Mutating a minibinder against the collagen XX fibronectin type-III domain

The target was the fibronectin type-III domain of the human collagen alpha-1(XX) chain.

Target sequence: ASGLLRLAVLPEDRLQMKWRESEGSGLGYLVQVKPMAGDSEQEVILTTKTPKATVGGLSPSKGYTLQIFELTGSGRFLLARREFVIEDLKSS

Starting binder: MRRFRLIHQFDEDATEEEIREIEEIFERFFGGNENVIKEVVRYDGLLEINYYLPDEDLKAFLRFYLGIDD

All structures and binding effects described here were predicted by computation, and none was measured.

1. The first variant combined Phe4→Ala, Tyr43→Arg, Leu66→Tyr and Asp69→Glu in the binder. Tyr43 had contacted target Glu12 and Arg14, and Leu66 target Leu71 and Arg76; the others had no lasting contacts. The variant was predicted to bind more strongly than the start and became the running best. Tyr66 lay against target Thr47 and Leu71, while binder Arg5 gained backbone pairing with target Glu43 and binder Gln9 a hydrogen bond to target Thr54. The binder's first strand may have settled better, but no single mutation could be credited.

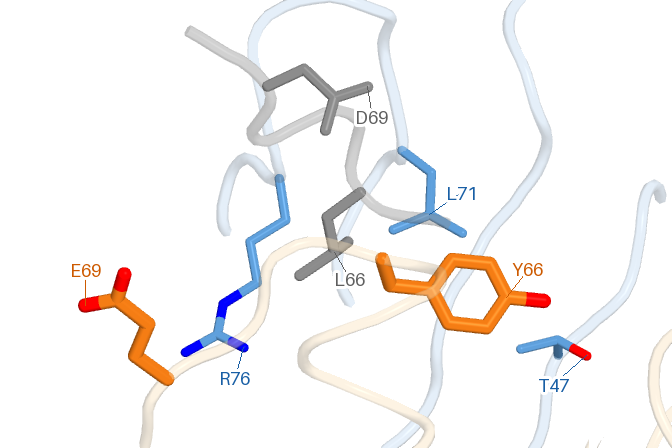
Leu66→Tyr and Asp69→Glu, with old side chains gray, new ones orange, and target Thr47, Leu71 and Arg76 blue. These views use one predicted model apiece and draw its polar contacts as dashes; a bond that most other predictions lack is treated as absent in the text.

2. Next came Arg3→Asn, Ala4→Tyr, Arg5→Ser and Asp55→Gln. Only Arg5 had been much engaged, pairing backbones with target Glu43 and Ile45, resting on Val44 and hydrogen-bonding to the Gly56 backbone. This binder was a weaker predicted hit than the running best. Tyr4 reached target Ser40, Glu41 and Glu43, but Ser5 kept only the Ile45 pairing. Losing arginine's reach plausibly outweighed the new contacts.

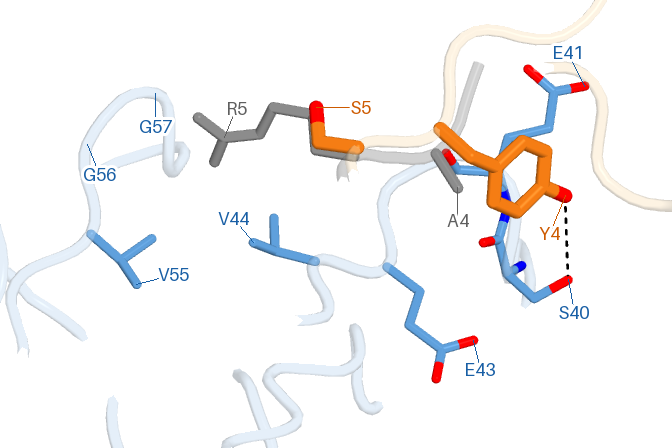
Arg5→Ser and Ala4→Tyr near target Ser40, Glu41, Glu43, Val44 and Gly56.

3. Arg5→Leu and Leu58→Val changed that same arginine and a second-helix residue resting on target Ile45. Relative to the running best, predicted affinity was lowered. Val58 still met Ile45, and Leu5 kept the backbone pairing and the contact with target Val44. The bond to target Gly56, which a hydrocarbon side chain cannot make, was a likely part of the loss.

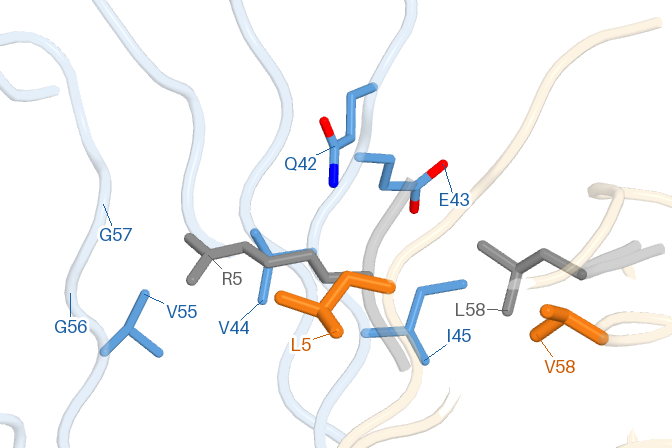
Arg5→Leu and Leu58→Val with target Val44, Ile45 and Gly56.

4. Arg5→Tyr was paired with Ile7→Gln. Ile7, also in the first strand, had paired with the backbone of target Ile45 and Thr47 and leaned on Leu46. After these mutations, computed affinity was far lower. Gln7 held those contacts, but Tyr5 lost target Glu43, Val44 and Gly56. A polar amide was probably also a poor neighbor for hydrophobic Leu46.

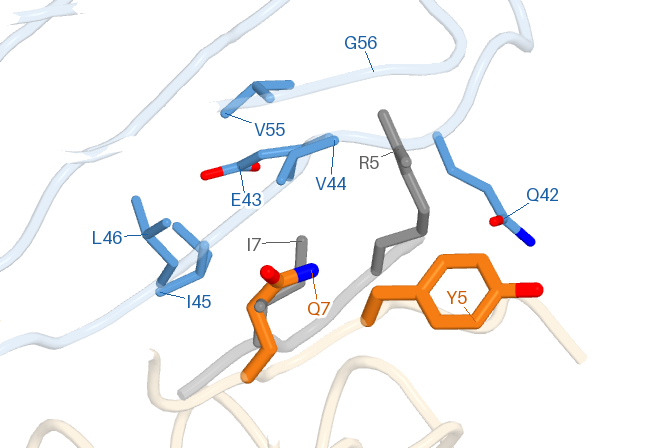
Arg5→Tyr and Ile7→Gln along target Gln42 through Leu46.

5. His8→Phe and Gln9→Glu lay further along the strand. His8 had hydrogen-bonded to target Thr47, while Gln9 had touched target Leu46 and Ala53 and bonded to Thr47, Thr48 and Thr54. The modelled interaction lost much of its strength against the running best. Phe8 only grazed Thr47, and Glu9 lost the bond to the Thr54 side chain. Removing histidine's polar ring and partly burying a charge could both have hurt.

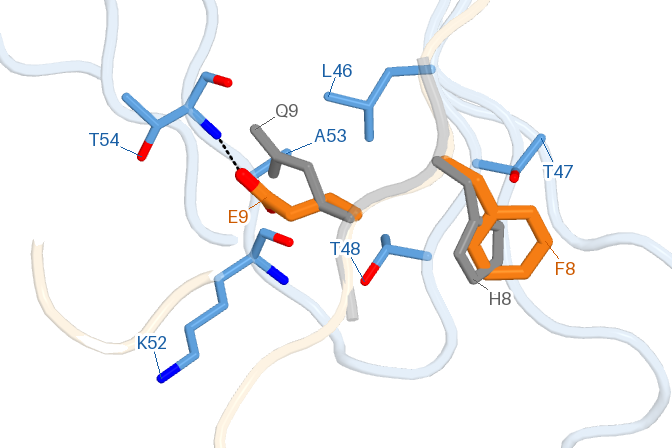
His8→Phe and Gln9→Glu beside target Leu46, Thr47 and Thr54.

6. This variant carried Arg3→Phe, Arg5→Glu, Glu18→Gln and Asp55→His. Beyond Arg5's contacts, Arg3 had brushed target Gln42 and Glu18 target Lys49, while Asp55 had no stable partner. It seemed from the prediction to bind less strongly than the running best. His55 hydrogen-bonded to target Glu43, but Glu5 lacked the Gly56 bond, and binder Asp44 lost its salt bridge to target Arg14. Glutamate's inability to donate a side-chain hydrogen bond may have mattered.

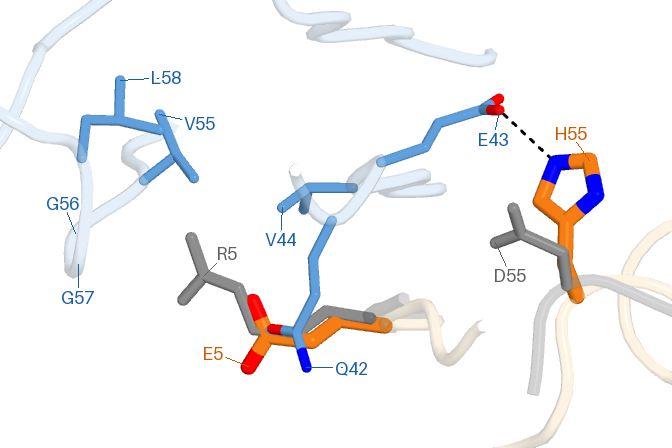
Arg5→Glu and Asp55→His near target Glu43, Val44 and Gly56.

7. Arg3→Lys, at the fringe near target Gln42, came with Leu62→Phe, where the leucine had sat against target Ile45. Binding was assessed as far weaker than the running best's in the model. Phe62 touched target Leu30 as well as Ile45, but binder Ile68 lost Leu30, Tyr66 lost target Thr47, and Gln9 lost its bond to the target Thr54 side chain. The larger ring may have displaced its neighbors.

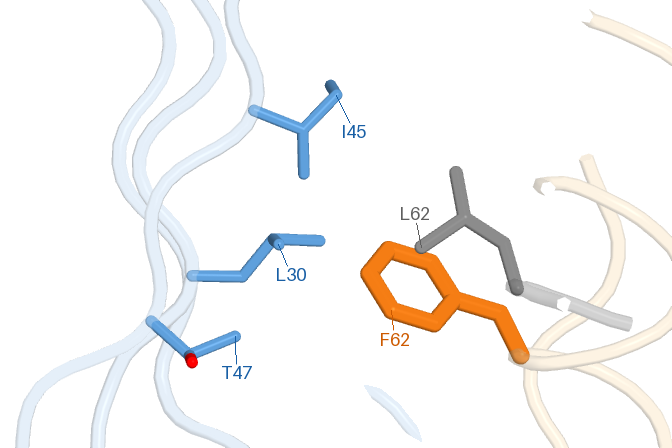
Leu62→Phe with target Leu30, Ile45 and Thr47.

8. Arg5→Lys and Ile7→Trp replaced the side chains lying on target Val44 and Leu46. The result was a far weaker predicted hit than the running best. It could not be placed reliably on the target, so no contacts explained the loss. Tryptophan may simply have been too bulky for the paired strands.

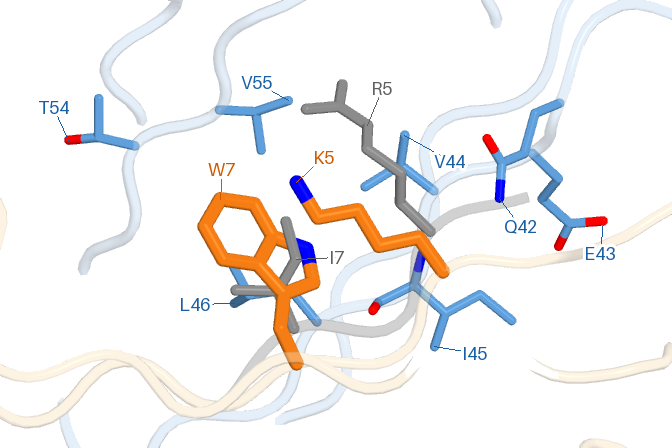
Ile7→Trp and Arg5→Lys with target Val44, Ile45 and Leu46.

9. Gln9→Glu, at the position bonding to target Thr54, was joined by Ile49→Thr, at a third-strand position away from the target. Compared with the running best, predicted affinity was greatly lowered. Glu9 again lost the Thr54 side-chain bond. The repeat suggested that this site preferred a neutral amide, although Thr49 might also have disturbed the binder's fold.

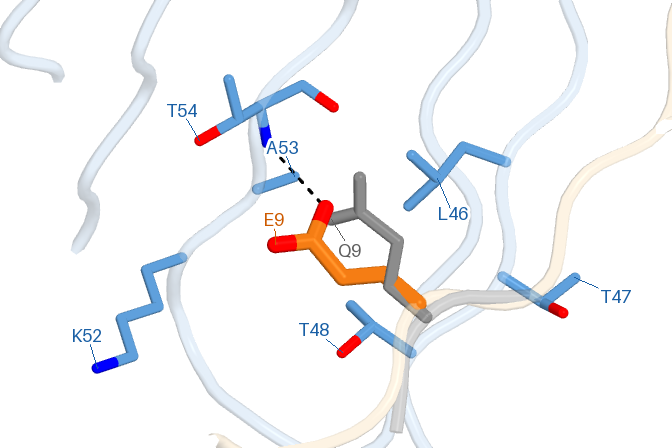
Gln9→Glu among target Leu46, Thr48, Ala53 and Thr54.

10. Leu6→Val, Gln9→Leu, Leu58→Trp and Ile68→Ser came together. Both original leucines had touched target Ile45, Gln9 had bonded to target Thr54, and Ile68 had met target Leu30 and Arg76. Afterward, computed affinity was much lower. No dependable binding arrangement emerged, leaving the cause open, though losing Gln9's amide was one candidate.

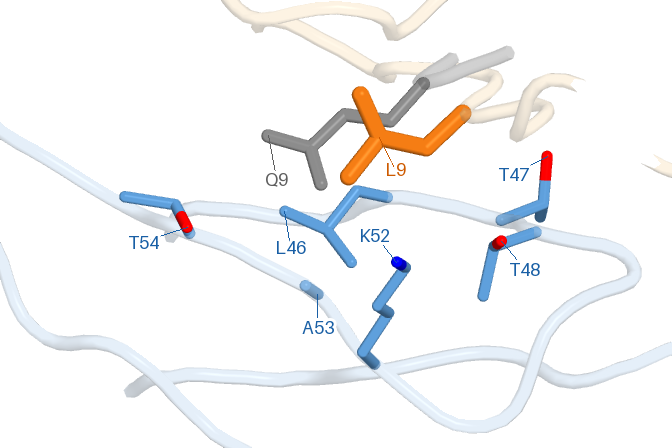
Gln9→Leu with target Leu46, Ala53 and Thr54.

11. Glu18→Lys altered a first-helix residue at the edge of target Lys49, and Tyr66→Ser removed the ring covering target Thr47 and Leu71. The predicted interaction lost strength against the running best. Lys18 put a positive charge near Lys49, and Ser66 kept only Leu71. Repulsion, reduced packing or both could have been responsible.

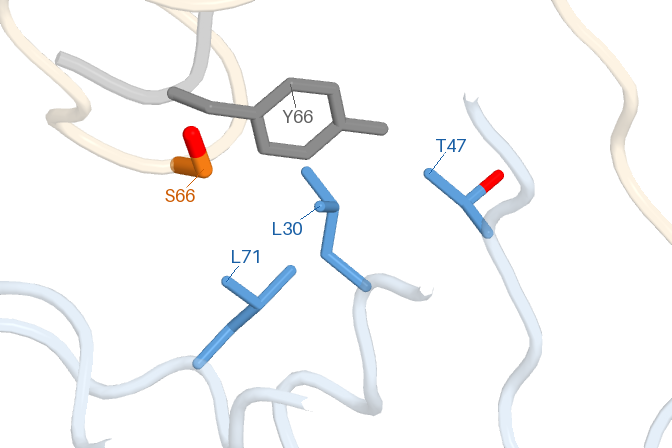
Tyr66→Ser near target Leu30, Thr47 and Leu71.

12. The next mutations were Leu6→His, Ile7→Leu, Glu18→His and Asp44→Phe. On the target, the old residues had respectively contacted Ile45, contacted Leu46, skimmed Lys49 and formed a salt bridge with Arg14. In the prediction, this variant seemed to bind far less strongly than the running best. Its position was too uncertain for contacts to be read, although disturbing neighboring hydrophobic residues in the pairing strand was a plausible cause.

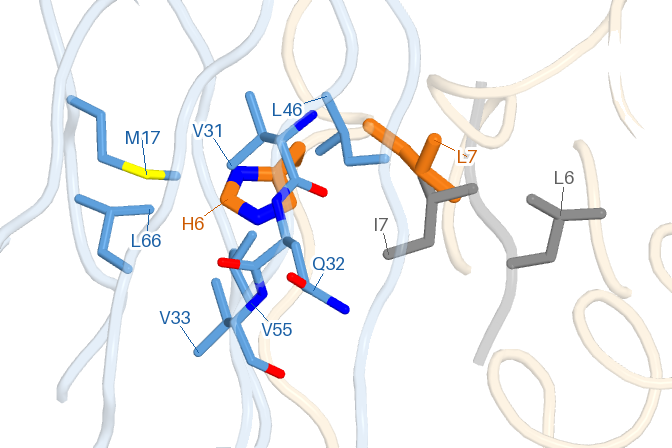
Ile7→Leu and Leu6→His, overlaid on the earlier design's pose, with target Val31, Gln32, Val33 and Leu46.

13. Arg3→Thr and Arg5→Pro replaced the arginine skimming target Gln42 and the one paired with target Glu43 and Ile45. The variant was computed to bind less strongly than the running best. Thr3 gained backbone pairing with target Glu41, but Pro5 hardly reached Ile45. Proline lacks a backbone NH, which probably interrupted the strand pairing.

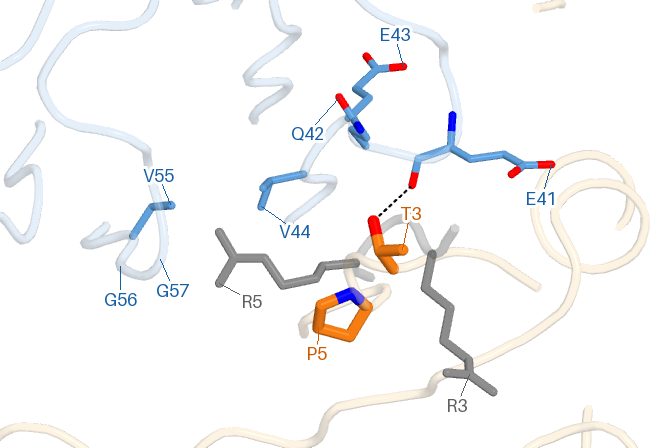
Arg5→Pro and Arg3→Thr along target Glu41 through Val44.

14. Leu62→Ile reshaped a contact with target Ile45, while Asp70→Glu changed the unengaged terminal residue. This binder was a weaker modelled hit than the running best. Like Phe62 earlier, Ile62 picked up target Leu30 while binder Ile68 lost it, suggesting that leucine shared this surface better with its neighbors.

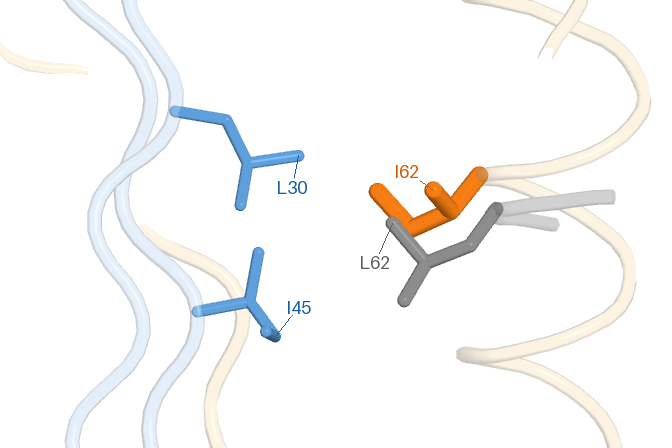
Leu62→Ile with target Leu30 and Ile45.

15. Ile7→Phe and Gln9→Ser changed two residues lying against target Leu46, the latter also bonded to Thr54. Relative to the running best, expected affinity was sharply lowered. There was no trustworthy complex to inspect, but the result fitted the earlier losses whenever either position was mutated.

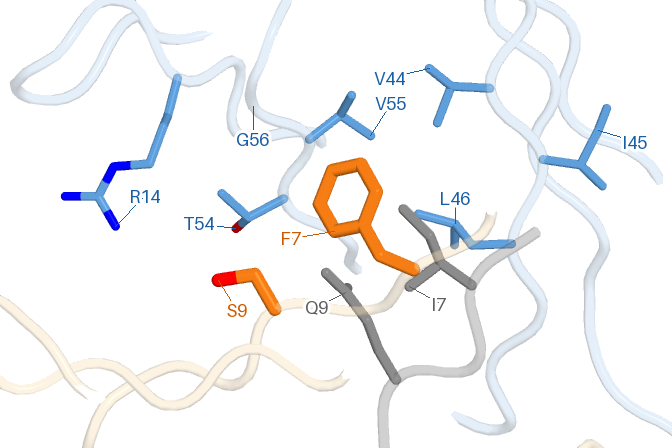
Ile7→Phe and Gln9→Ser with target Ile45, Leu46 and Thr54.

16. Leu58→Ala trimmed a side chain on target Ile45, and Tyr66→Leu restored the starting residue where tyrosine had covered target Thr47 and Leu71. After both, predicted affinity was about the same, and the running best was retained. Ala58 scarcely met Ile45, and Leu66 kept only Leu71. Apparently neither larger side chain was essential, which cautioned against attributing the first variant's gain to Tyr66.

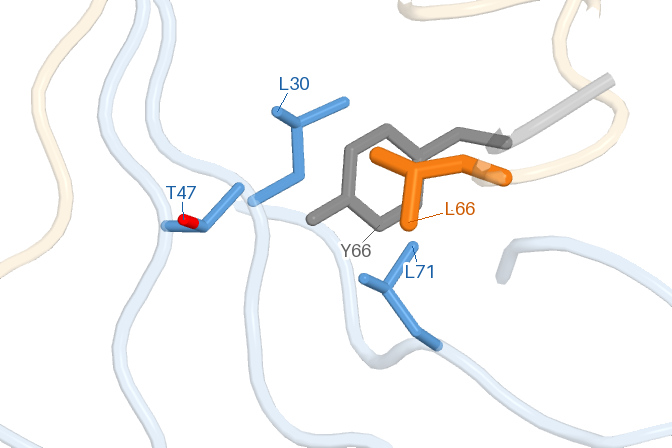
Tyr66→Leu beside target Leu30, Thr47 and Leu71.

17. Glu39→Arg and Tyr52→Asp lay in the binder's second and third strands, where neither old residue had consistently touched the target. The predicted interaction gained strength, and this variant became the running best. Arg39 stayed out of contact, Asp52 just reached target Gln42, and binder Arg5 now rested on Gln42 too. Binder Asp55 came close to the similarly charged target Glu43. These small shifts did not clearly explain the gain.

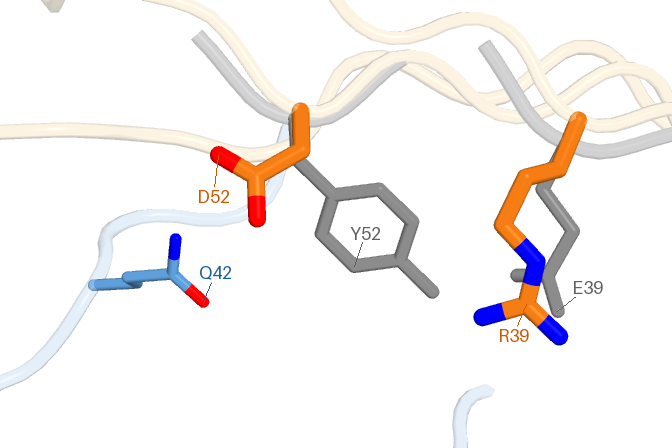
Tyr52→Asp and Glu39→Arg with target Gln42.

18. On that background came Ala4→Tyr and Leu58→Ile. Ala4 had lightly touched target Gln42 and Glu43, and Leu58 had rested on target Ile45. The modelled variant seemed to bind far less strongly than the running best. Tyr4 pressed against Glu43 and Ile45, Ile58 nearly lost Ile45, binder Arg2 approached the positive target Lys34, and Gln9 lost its Thr54 side-chain bond. Since a faint contact at position 58 had been tolerated with alanine, crowding by Tyr4 or isoleucine's branched shape looked the likelier causes.

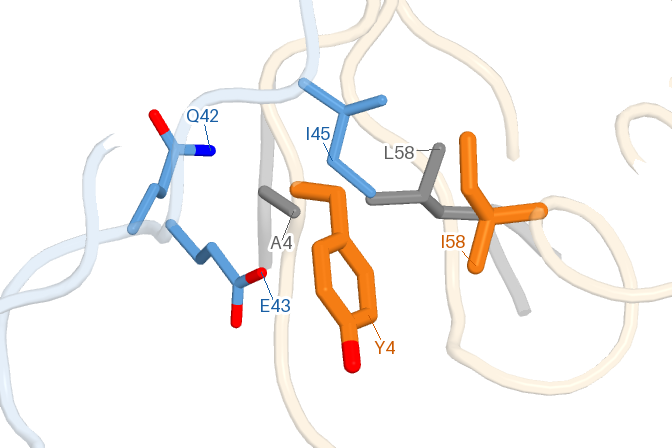
Ala4→Tyr and Leu58→Ile near target Gln42, Glu43 and Ile45.

19. Asp55→Arg and Lys59→Arg both lay in the second helix. Asp55 had sat near target Glu43, and Lys59 had no regular partner. The variant was predicted to bind more strongly than the running best and replaced it. Both arginines formed salt bridges with Glu43, and binder Asp52 gained a hydrogen bond to target Gln42. Turning repulsion into attraction was the likely reason, although the two mutations were not tested separately.

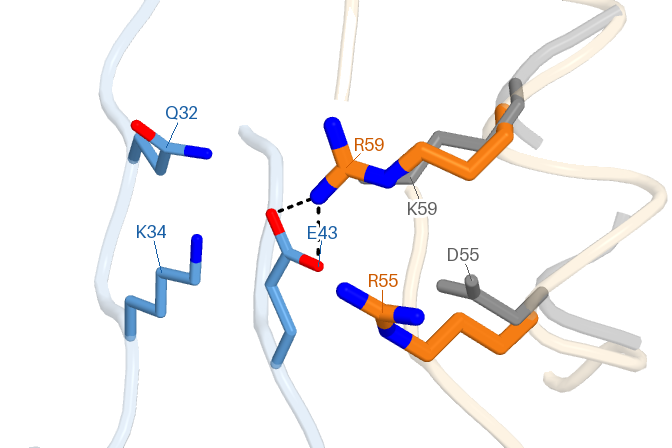
Asp55→Arg and Lys59→Arg with target Gln32, Lys34 and Glu43.

Variant 19 was the best overall, with a confidently modelled interface and far better predicted binding than the start. It carried Phe4→Ala, Tyr43→Arg, Leu66→Tyr and Asp69→Glu from variant 1, Glu39→Arg and Tyr52→Asp from variant 17, and its own Asp55→Arg and Lys59→Arg.

Final binder: MRRARLIHQFDEDATEEEIREIEEIFERFFGGNENVIKRVVRRDGLLEINYDLPREDLRAFLRFYYGIED

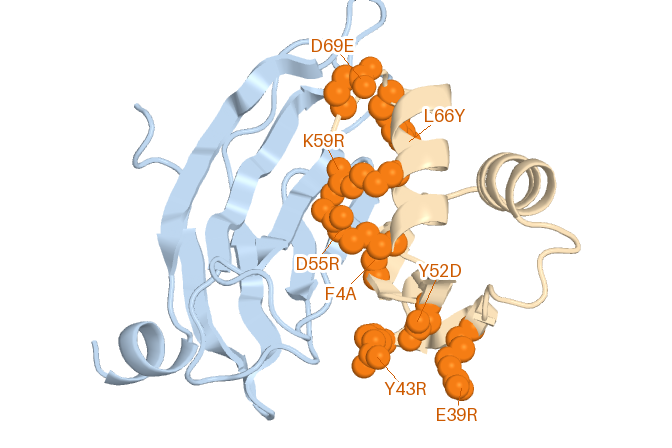
The final complex, with the target pale blue, the binder pale orange and side chains differing from the start as orange spheres.

The predictions favored a binder whose residues 5 to 9 paired as a strand with target Glu43 through Thr47. That strand did best with arginine at 5 reaching target Gly56, leucine at 6 on Ile45, isoleucine at 7 on Leu46, histidine at 8 bonding to Thr47, and a neutral glutamine at 9 bonding to Thr54. Evidence was strongest for positions 5, 7 and 9, though mutations always came in groups. In the second helix, the models favored leucine at 62 against target Ile45 and arginines at 55 and 59 facing target Glu43. Binder positions 58 and 66 were more forgiving, accepting alanine and leucine together.

The predictions argued against proline in the pairing strand, aromatic or polar replacements at 7 (even leucine appeared only in a large loss), an acid at 9, and phenylalanine or isoleucine at 62. More tentatively, they favored keeping position 4 small and avoiding like charges opposite target Glu43 and Lys49. Added contacts at the fringe did not rescue predicted binding when the central strand's hydrogen bonds were lost.